# Single substitutions in a minibinder against an Acidithiobacillus nucleotidyltransferase domain

Target sequence: MHIHGQTLGKALRSQAKAQAQSMRNQIREQLVPAVAQYLPIESVWVFGSVARNEPSTNSDADVLLMLAAEIDEKTVFRSIRKALRDADLSFSCDVIAWTPKGYADRSSSQIAFFTEIMKERILLWESTNNRQNQYAG

Starting design: MPERRFVLIRFRPILPTPEGELGPDISIFFRDVRDEAEARERIRERLRADLGIDEFRVLEAESEPLDPA

Structure prediction before any mutation:
């Protein structure tokens, strides 16, 4: 393989990184405020290809919502539906939402699917807990 | 004519053990899929890529149009 193949590969990785950054910005700026209107969110993360800076042209964003309270599944479903409509993102979004109990149960399970999400996830937004904890820093 | 749907799928991966042990309960919301079959295929692809398995058992599935009239 000539040097040209290496140069092309680097250019493609830079383009994918820029796309991933754009997707993360849209999630932070459009989805997060929309979700916060309907659900008590603790934090919002991305995982998957967007987190790895490897999205393809048609990639969905994989979003993890950490909820601040226990909420029944039907209410969560309805709220996420409304939030996704309000956000009107330019790409499709797969959303996983975990309650504190759901997160605790999954973190103790050690299943690879959960472990992989935890290894690659990137924080996009965290609740006013940081503001409430500002005196601790 | 709605072409897109919200789909909720609750499932458990089927672990590659002799007994076919079920993994933990996982719920995923899909935006902008055509139907449940597409959502199931996305789950299969994700499990295959991340865990090297492609079998799972659906416990519940709900869907509704992205923009109901």
């Amino acid at each position: 393989m000539h040097i040209h193949g290496q140069t092309l590969g680097k250019a493609l990785r830079s383009q994918a990184k820029a796309q991933a950054q754009s997707m993360r910005n849209q999630i932070r700026e459009q989805l997060v405020p929309a979700v916060a209107q309907y659900l008590p969110i603790e934090s919002v993360w991305v995982f998957g290809s967007v987190a790895r800076n490897e999205p393809s042209t048609n990639s969905d964003a994989d979003v993890l919502l950490m909820l601040a309270a226990e909420i029944d599944e039907k209410t969560v479903f309805r709220s996420i539906r409304k939030a996704l409509r309000d956000a009107d993102l330019s790409f499709s979004c797969d959303v996983i939402a975990w309650t504190p109990k759901g997160y605790a149960d999954r973190s103790s399970s050690q299943i690879a699917f959960f472990t992989e999400i935890m290894k690659e996830r990137i924080l996009l937004w965290e609740s006013t807990n940081n503001r409430q904890n500002q005196y601790a820093g | 004519m709605p072409e897109r749907r919200f789909v909720l799928i609750r499932f458990r991966p089927i672990l590659p053990t002799p007994e076919g042990e079920l993994g933990p309960d996982i719920s995923i919301f899909f935006r902008d899929v055509r139907d449940e079959a597409e959502a199931r295929e996305r789950i299969r692809e994700r499990l295959r890529a991340d865990l090297g398995i492609d079998e799972f058992r659906v416990l519940e599935a709900e869907s509704e149009p992205l923009d109901p009239a």

The target is a polymerase beta nucleotidyltransferase domain-containing protein from Acidithiobacillus, and the binder is a 69-residue miniprotein. All structures, and all verdicts on binding, come from computation rather than measurement.

The site centers on a target strand running through Cys93, Asp94, Val95 and Ile96, which pairs with the binder's second strand. On one side, a target helix presents hydrophobic Phe77, Ile80 and Leu84 alongside basic Arg81 and Arg85. On the other, the target's Asp60, Asp62 and Asp94 form an acidic patch near the hydrophobic Ile111, Ala112, Phe113 and Phe114.

Each candidate is built on and compared with the working design, the best so far, which is initially the starting design.

## I28N

Binder Ile28, in the second strand, packs against target Ile96. For the I28N variant, the interface is predicted to bind about as well as before, and the working design is unchanged. Asparagine only grazes target Val95 and Ile96, suggesting that close hydrophobic packing here is dispensable when the replacement is neutral.

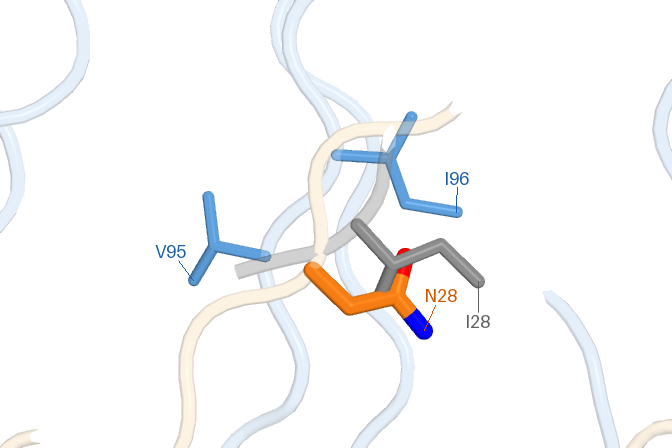
I28N near target Val95 and Ile96, with the old side chain in gray, the new one in orange and target residues in blue. In every panel, a dashed line is a polar contact in that particular model; the description keeps to bonds found in a majority of the models.

## S27L

Binder Ser27, also in the second strand, lightly touches target Glu73, Ile96 and Arg106. The modeled complex suggests that S27L leaves binding essentially unchanged, so it is not adopted. Leucine packs against target Phe77 and Ile80 and makes a backbone hydrogen bond with Val95. Meanwhile, binder Phe6 loses target Phe77, and binder Phe29 trades target Val76 for Leu84, so gains and losses may cancel.

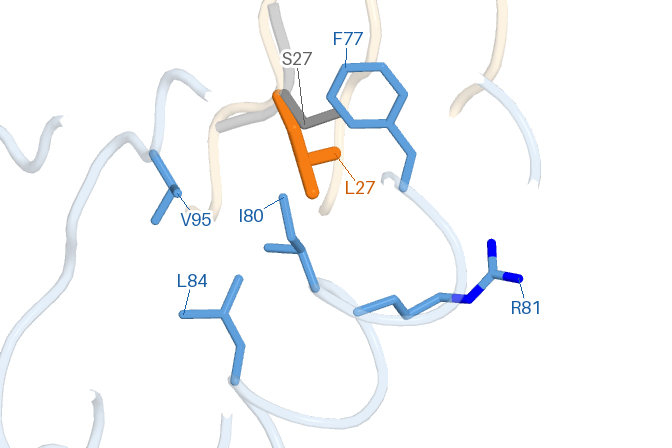
S27L with target Phe77, Ile80, Arg81, Leu84 and Val95, the old binder superimposed on the new pose.

## E64N

Binder Glu64, in the third strand, packs against target Phe77 and Arg81 and forms a salt bridge with the latter. E64N impairs predicted binding and is set aside. The candidate cannot be placed reliably on the target. A neutral amide cannot form the salt bridge, which is a plausible cause.

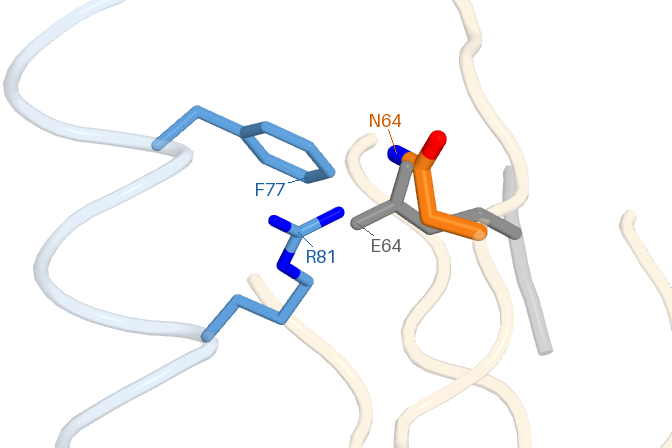
E64N beside target Phe77 and Arg81.

## E64F

This candidate puts an aromatic ring in place of binder Glu64 and its contacts with target Phe77 and Arg81. The computed effect of E64F is to reduce binding, and the glutamate stays. Again, no dependable complex emerges. A ring could in principle stack on either target residue, but that apparently does not compensate for the missing negative charge.

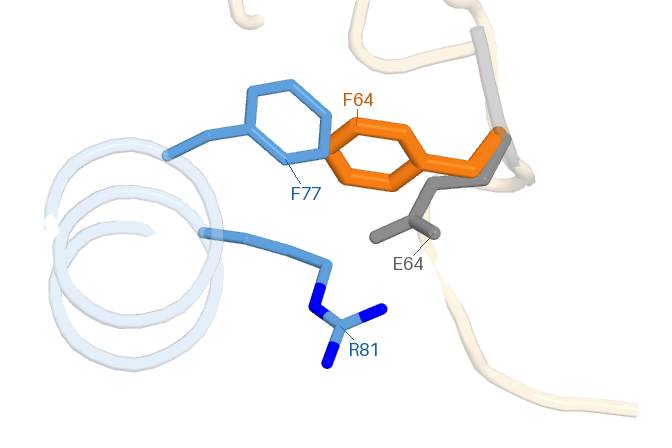
E64F overlaid on the earlier design's pose, with target Phe77 and Arg81.

## E62K

Binder Glu62, in the third strand, only brushes target Phe77. With E62K, predicted binding deteriorates, and the substitution is dropped. The binding mode becomes uncertain, which so slight a contact does not explain. One possibility is that lysine is unwelcome beside a target helix already carrying Lys74 and Arg81.

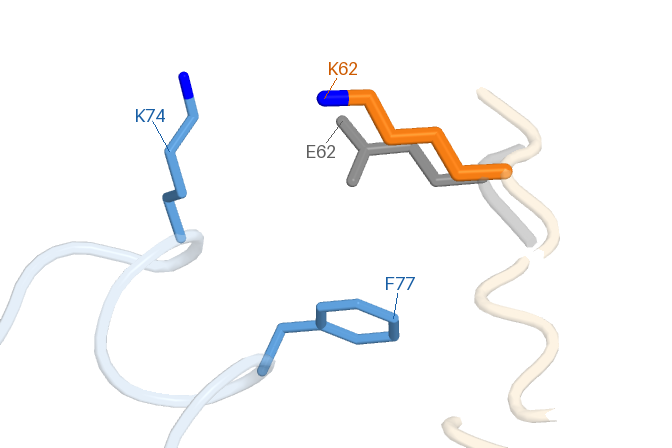
E62K superimposed on the earlier design's pose, near target Lys74 and Phe77.

## R46W

Binder Arg46, on the helix, forms salt bridges with target Asp62 and Asp94 and packs against Phe113. For the R46W variant, the predicted affinity declines, so the working design stands. No trustworthy pose is obtained. Tryptophan probably suits this spot poorly because it brings a bulky, uncharged ring to clustered carboxylates.

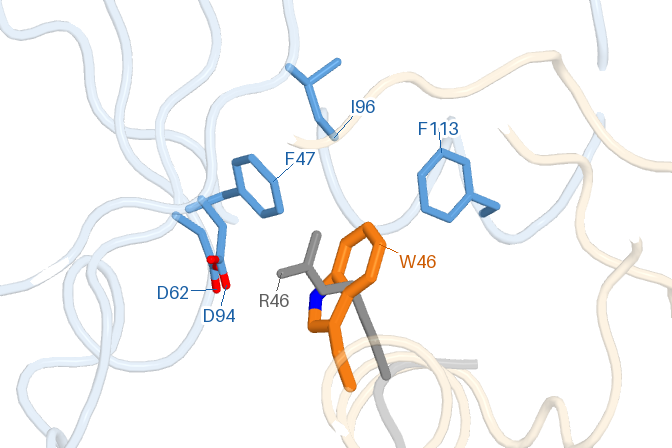
R46W among target Phe47, Asp62, Asp94, Ile96 and Phe113.

## E64R

Here the charge of binder Glu64, the partner of target Arg81, is reversed. The E64R interface is predicted to bind worse, and the candidate is discarded. Its placement is unresolved, though repulsion from target Arg81 and Arg85 is likely. The amide, aromatic and basic replacements all lack the negative charge, pointing to that as the useful feature.

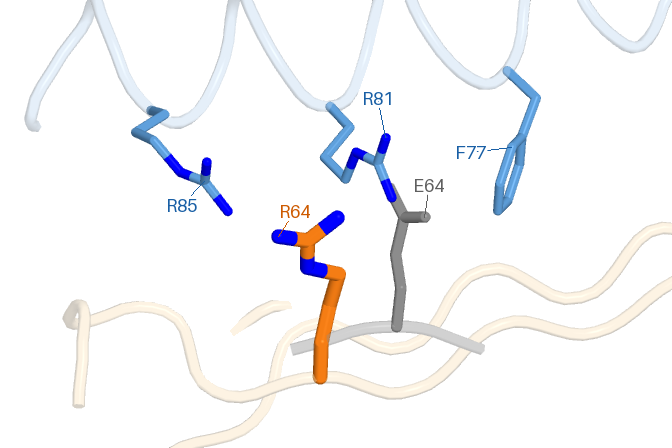
E64R with target Phe77, Arg81 and Arg85.

## D67I

Binder Asp67, in the C-terminal loop, makes marginal contact with target Arg85. Modeling suggests that D67I loosens binding, and it is not kept. The model does not settle on a convincing complex. The original contact explains little, although an acidic tail may be attracted to the target's arginines from a distance.

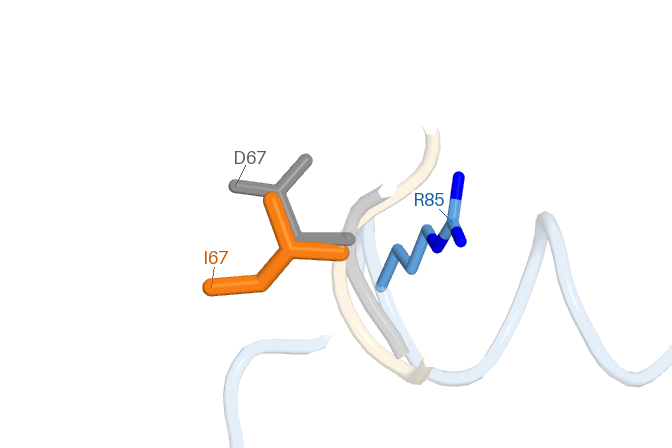
D67I overlaid on the earlier design's pose, beside target Arg85.

## R42F

Binder Arg42, on the helix, forms salt bridges with target Asp60 and Asp94. R42F weakens computed binding, so arginine is retained. The candidate has no well-defined position on the target. As at binder position 46, an aromatic ring presumably leaves the acidic patch short of a countercharge.

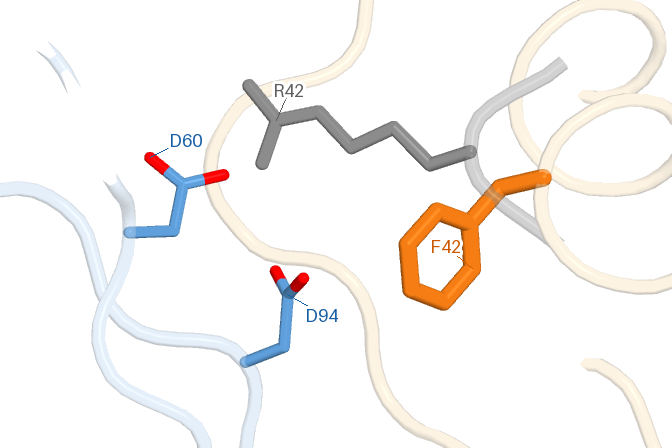
R42F facing target Asp60 and Asp94.

## F6V

Binder Phe6, in the first strand, packs against target Phe77, Arg81 and Leu84. The predicted effect of F6V is a large boost in binding, and this candidate becomes the working design.

Valine keeps only the contact with target Leu84, but the surrounding interface shifts. Binder Pro24 and Ile26 now reach target Phe114, binder Ser27 meets target Phe77, and binder Glu60 no longer sits close to the like-charged target Glu73. Binder Phe29 loses target Val76, and binder Glu64 loses target Phe77. The smaller side chain, which also suits a β-strand, may let the whole sheet seat more comfortably.

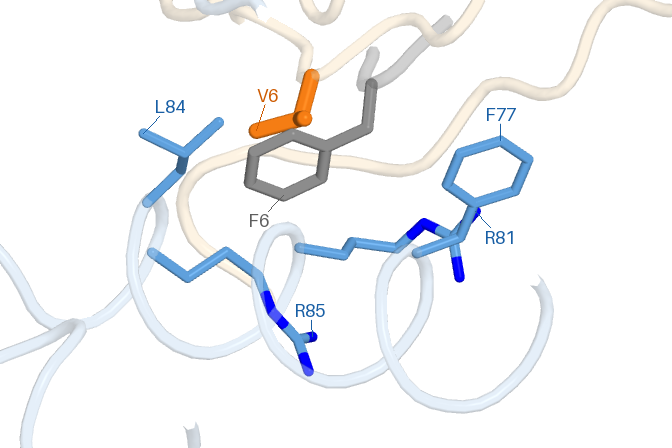
F6V against target Phe77, Arg81, Leu84 and Arg85.

## D50S

Binder Asp50, on the helix, packs against target Phe113. With D50S, predicted binding improves, and the substitution joins F6V in the working design. Serine touches the same ring, so the contacts do not account for the gain. A small, neutral residue may be easier to accommodate than a carboxylate beside Phe113 and the target's nearby Glu116.

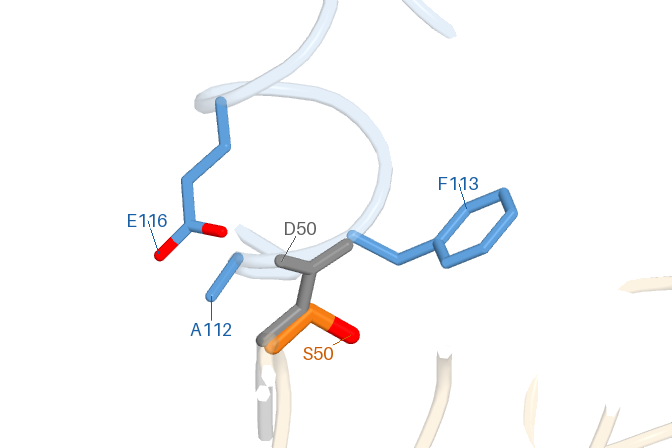
D50S near target Ala112, Phe113 and Glu116.

## I26W

Binder Ile26, in the second strand, packs against target Phe113 and Phe114. For I26W, the computed affinity falls, and isoleucine stays. Tryptophan keeps those partners and adds target Ile96, Trp98, Arg106, Ile111 and Ile117. Binder Asp25 gains a salt bridge to target Arg106, while binder Pro24 loses target Phe114. The broader contact does not explain the decline, though the large ring may crowd the pocket.

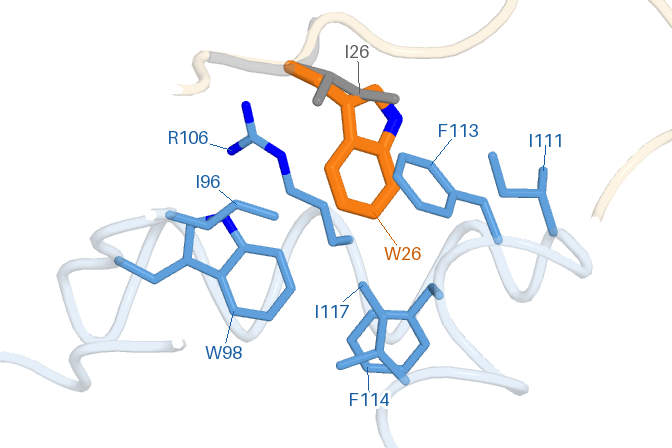
I26W surrounded by target Ile96, Trp98, Arg106, Ile111, Phe113, Phe114 and Ile117.

## F29H

Binder Phe29, in the second strand, packs against target Phe77, Ile80, Arg81 and Leu84 while its backbone pairs with Val95. The F29H interface is predicted to bind far worse, and the candidate is rejected.

Histidine retains the pairing and contact with target Phe77 and Ile80, and it packs on and hydrogen-bonds to Val95, but it loses Arg81 and Leu84. Binder Arg31 also lets go of target Ala87 and Leu89. A smaller, polar ring is probably a poor match for this hydrophobic pocket.

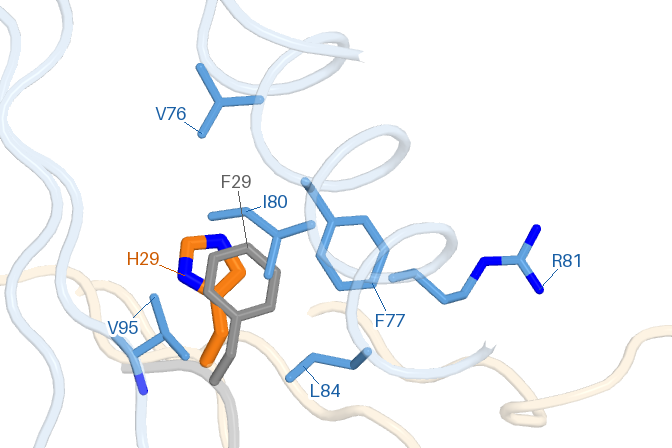
F29H among target Val76, Phe77, Ile80, Arg81, Leu84 and Val95.

## I28E

In the working design, binder Ile28 packs against target Asp94 and Ile96. The calculations suggest that I28E greatly loosens binding, so it is not carried forward. No credible bound arrangement is found. Since asparagine was tolerated here, albeit in the starting design, the likely problem is negative charge next to target Asp94 rather than polarity itself.

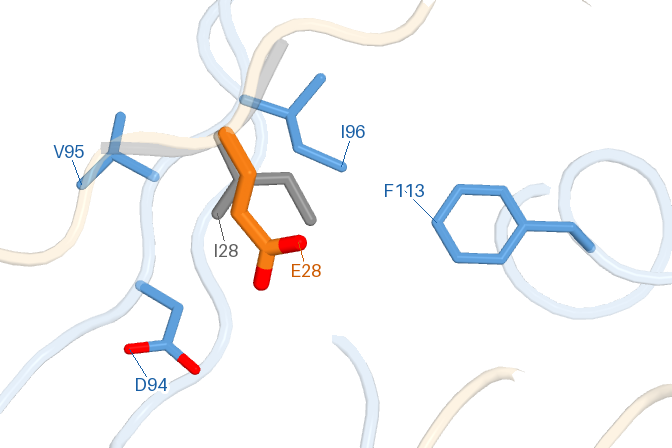
I28E laid onto the earlier design's pose, with target Asp94, Val95, Ile96 and Phe113.

## L8G

Binder Leu8, in the first strand, packs against target Phe77. L8G impairs modeled binding, and leucine is kept. Glycine scarcely reaches target Phe77 or Arg81. Binder Glu60 moves against that phenylalanine, and binder Leu66 loses target Arg85. Removing the side chain probably costs hydrophobic cover, and glycine may also destabilize the strand.

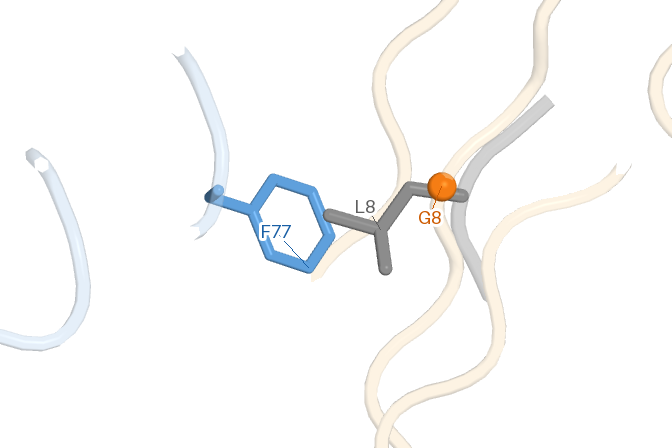
L8G beside target Phe77.

## S50L

Binder Ser50, on the helix, rests against target Phe113. The expected effect of S50L is to reduce binding, so serine remains. Leucine touches target Phe113 and Glu116, and binder Leu47 also gains contact with that ring. Since serine outperforms both aspartate and leucine in the predictions, this position appears to favor a small, uncharged side chain over extra packing.

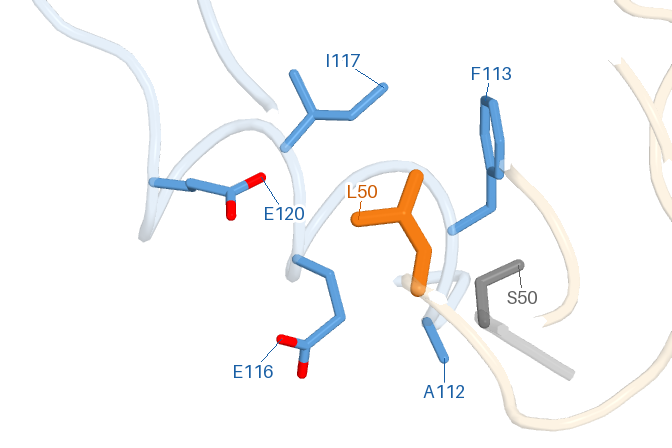
S50L with target Ala112, Phe113, Glu116, Ile117 and Glu120.

## F29Y

This substitution adds a hydroxyl to binder Phe29, whose ring lies against target Phe77, Ile80, Arg81 and Leu84. With F29Y, predicted binding worsens, though less than with histidine, and the working design is unchanged. Tyrosine keeps the strand pairing and packs against target Val76, Phe77, Ile80 and Val95, but it too loses Arg81 and Leu84. Its hydroxyl makes no evident hydrogen bond to the target, consistent with a pocket that prefers a nonpolar ring.

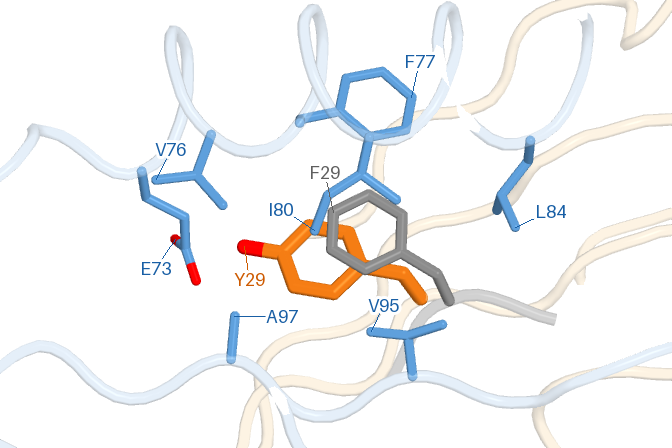
F29Y among target Glu73, Val76, Phe77, Ile80, Leu84, Val95 and Ala97.

## R46K

In the working design, binder Arg46 forms salt bridges with target Asp62 and Asp94 and packs against the latter. For R46K, the predicted affinity improves, and the substitution is adopted. Lysine preserves these contacts. Binder Arg42 and the backbone of binder Arg31 gain hydrogen bonds to target Ser92, while the backbone of binder Asp32 loses its own. Unlike tryptophan, lysine keeps the positive charge, and its smaller tip may fit the patch better than arginine's.

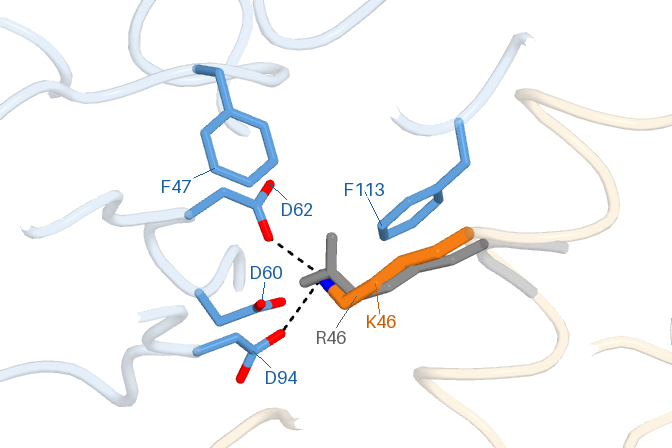
R46K with target Phe47, Asp60, Asp62, Asp94 and Phe113.

## The resulting design

The best design overall is F6V/D50S/R46K. It is predicted to bind far better than the starting design, and its interface is modeled with confidence.

Final sequence: MPERRVVLIRFRPILPTPEGELGPDISIFFRDVRDEAEARERIREKLRASLGIDEFRVLEAESEPLDPA

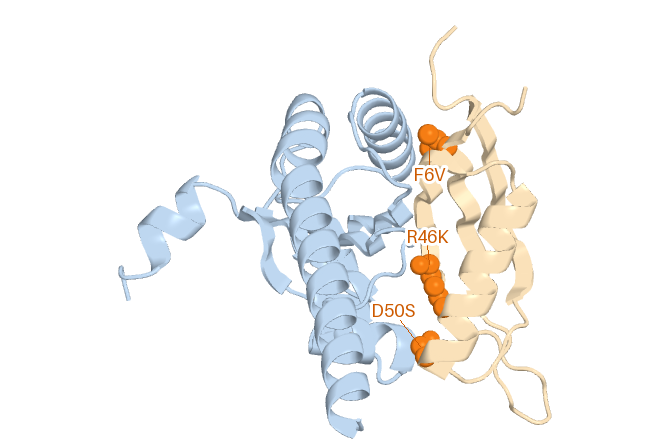
The whole final complex, with the target in pale blue, the binder in pale orange and the side chains that differ from the start as orange spheres.

## What this target wants from a binder

The predictions favor a binder strand that pairs with target Cys93 and Val95 through its residues 31 and 29. Phenylalanine is the preferred anchor at binder position 29, filling the pocket at target Phe77, Ile80 and Leu84. Around it, the models favor moderately sized aliphatic residues on the binder: valine at 6, leucine at 8 and isoleucine at 26. Binder position 50 does best with a small, neutral serine against target Phe113.

They also favor complementary charge on both flanks. Binder Arg42 and Lys46 meet the target's Asp60, Asp62 and Asp94. Binder Glu62 and Glu64 pair with target Arg81, and Glu64 also reaches Arg85, with binder Asp67 worth retaining nearby.

The predictions argue against removing or reversing these charges, placing an acid at binder position 28, using a polar ring at 29 or stripping the side chain from 8. Added bulk at binder positions 26 and 50 is also disfavored, even though it increases contact with the target.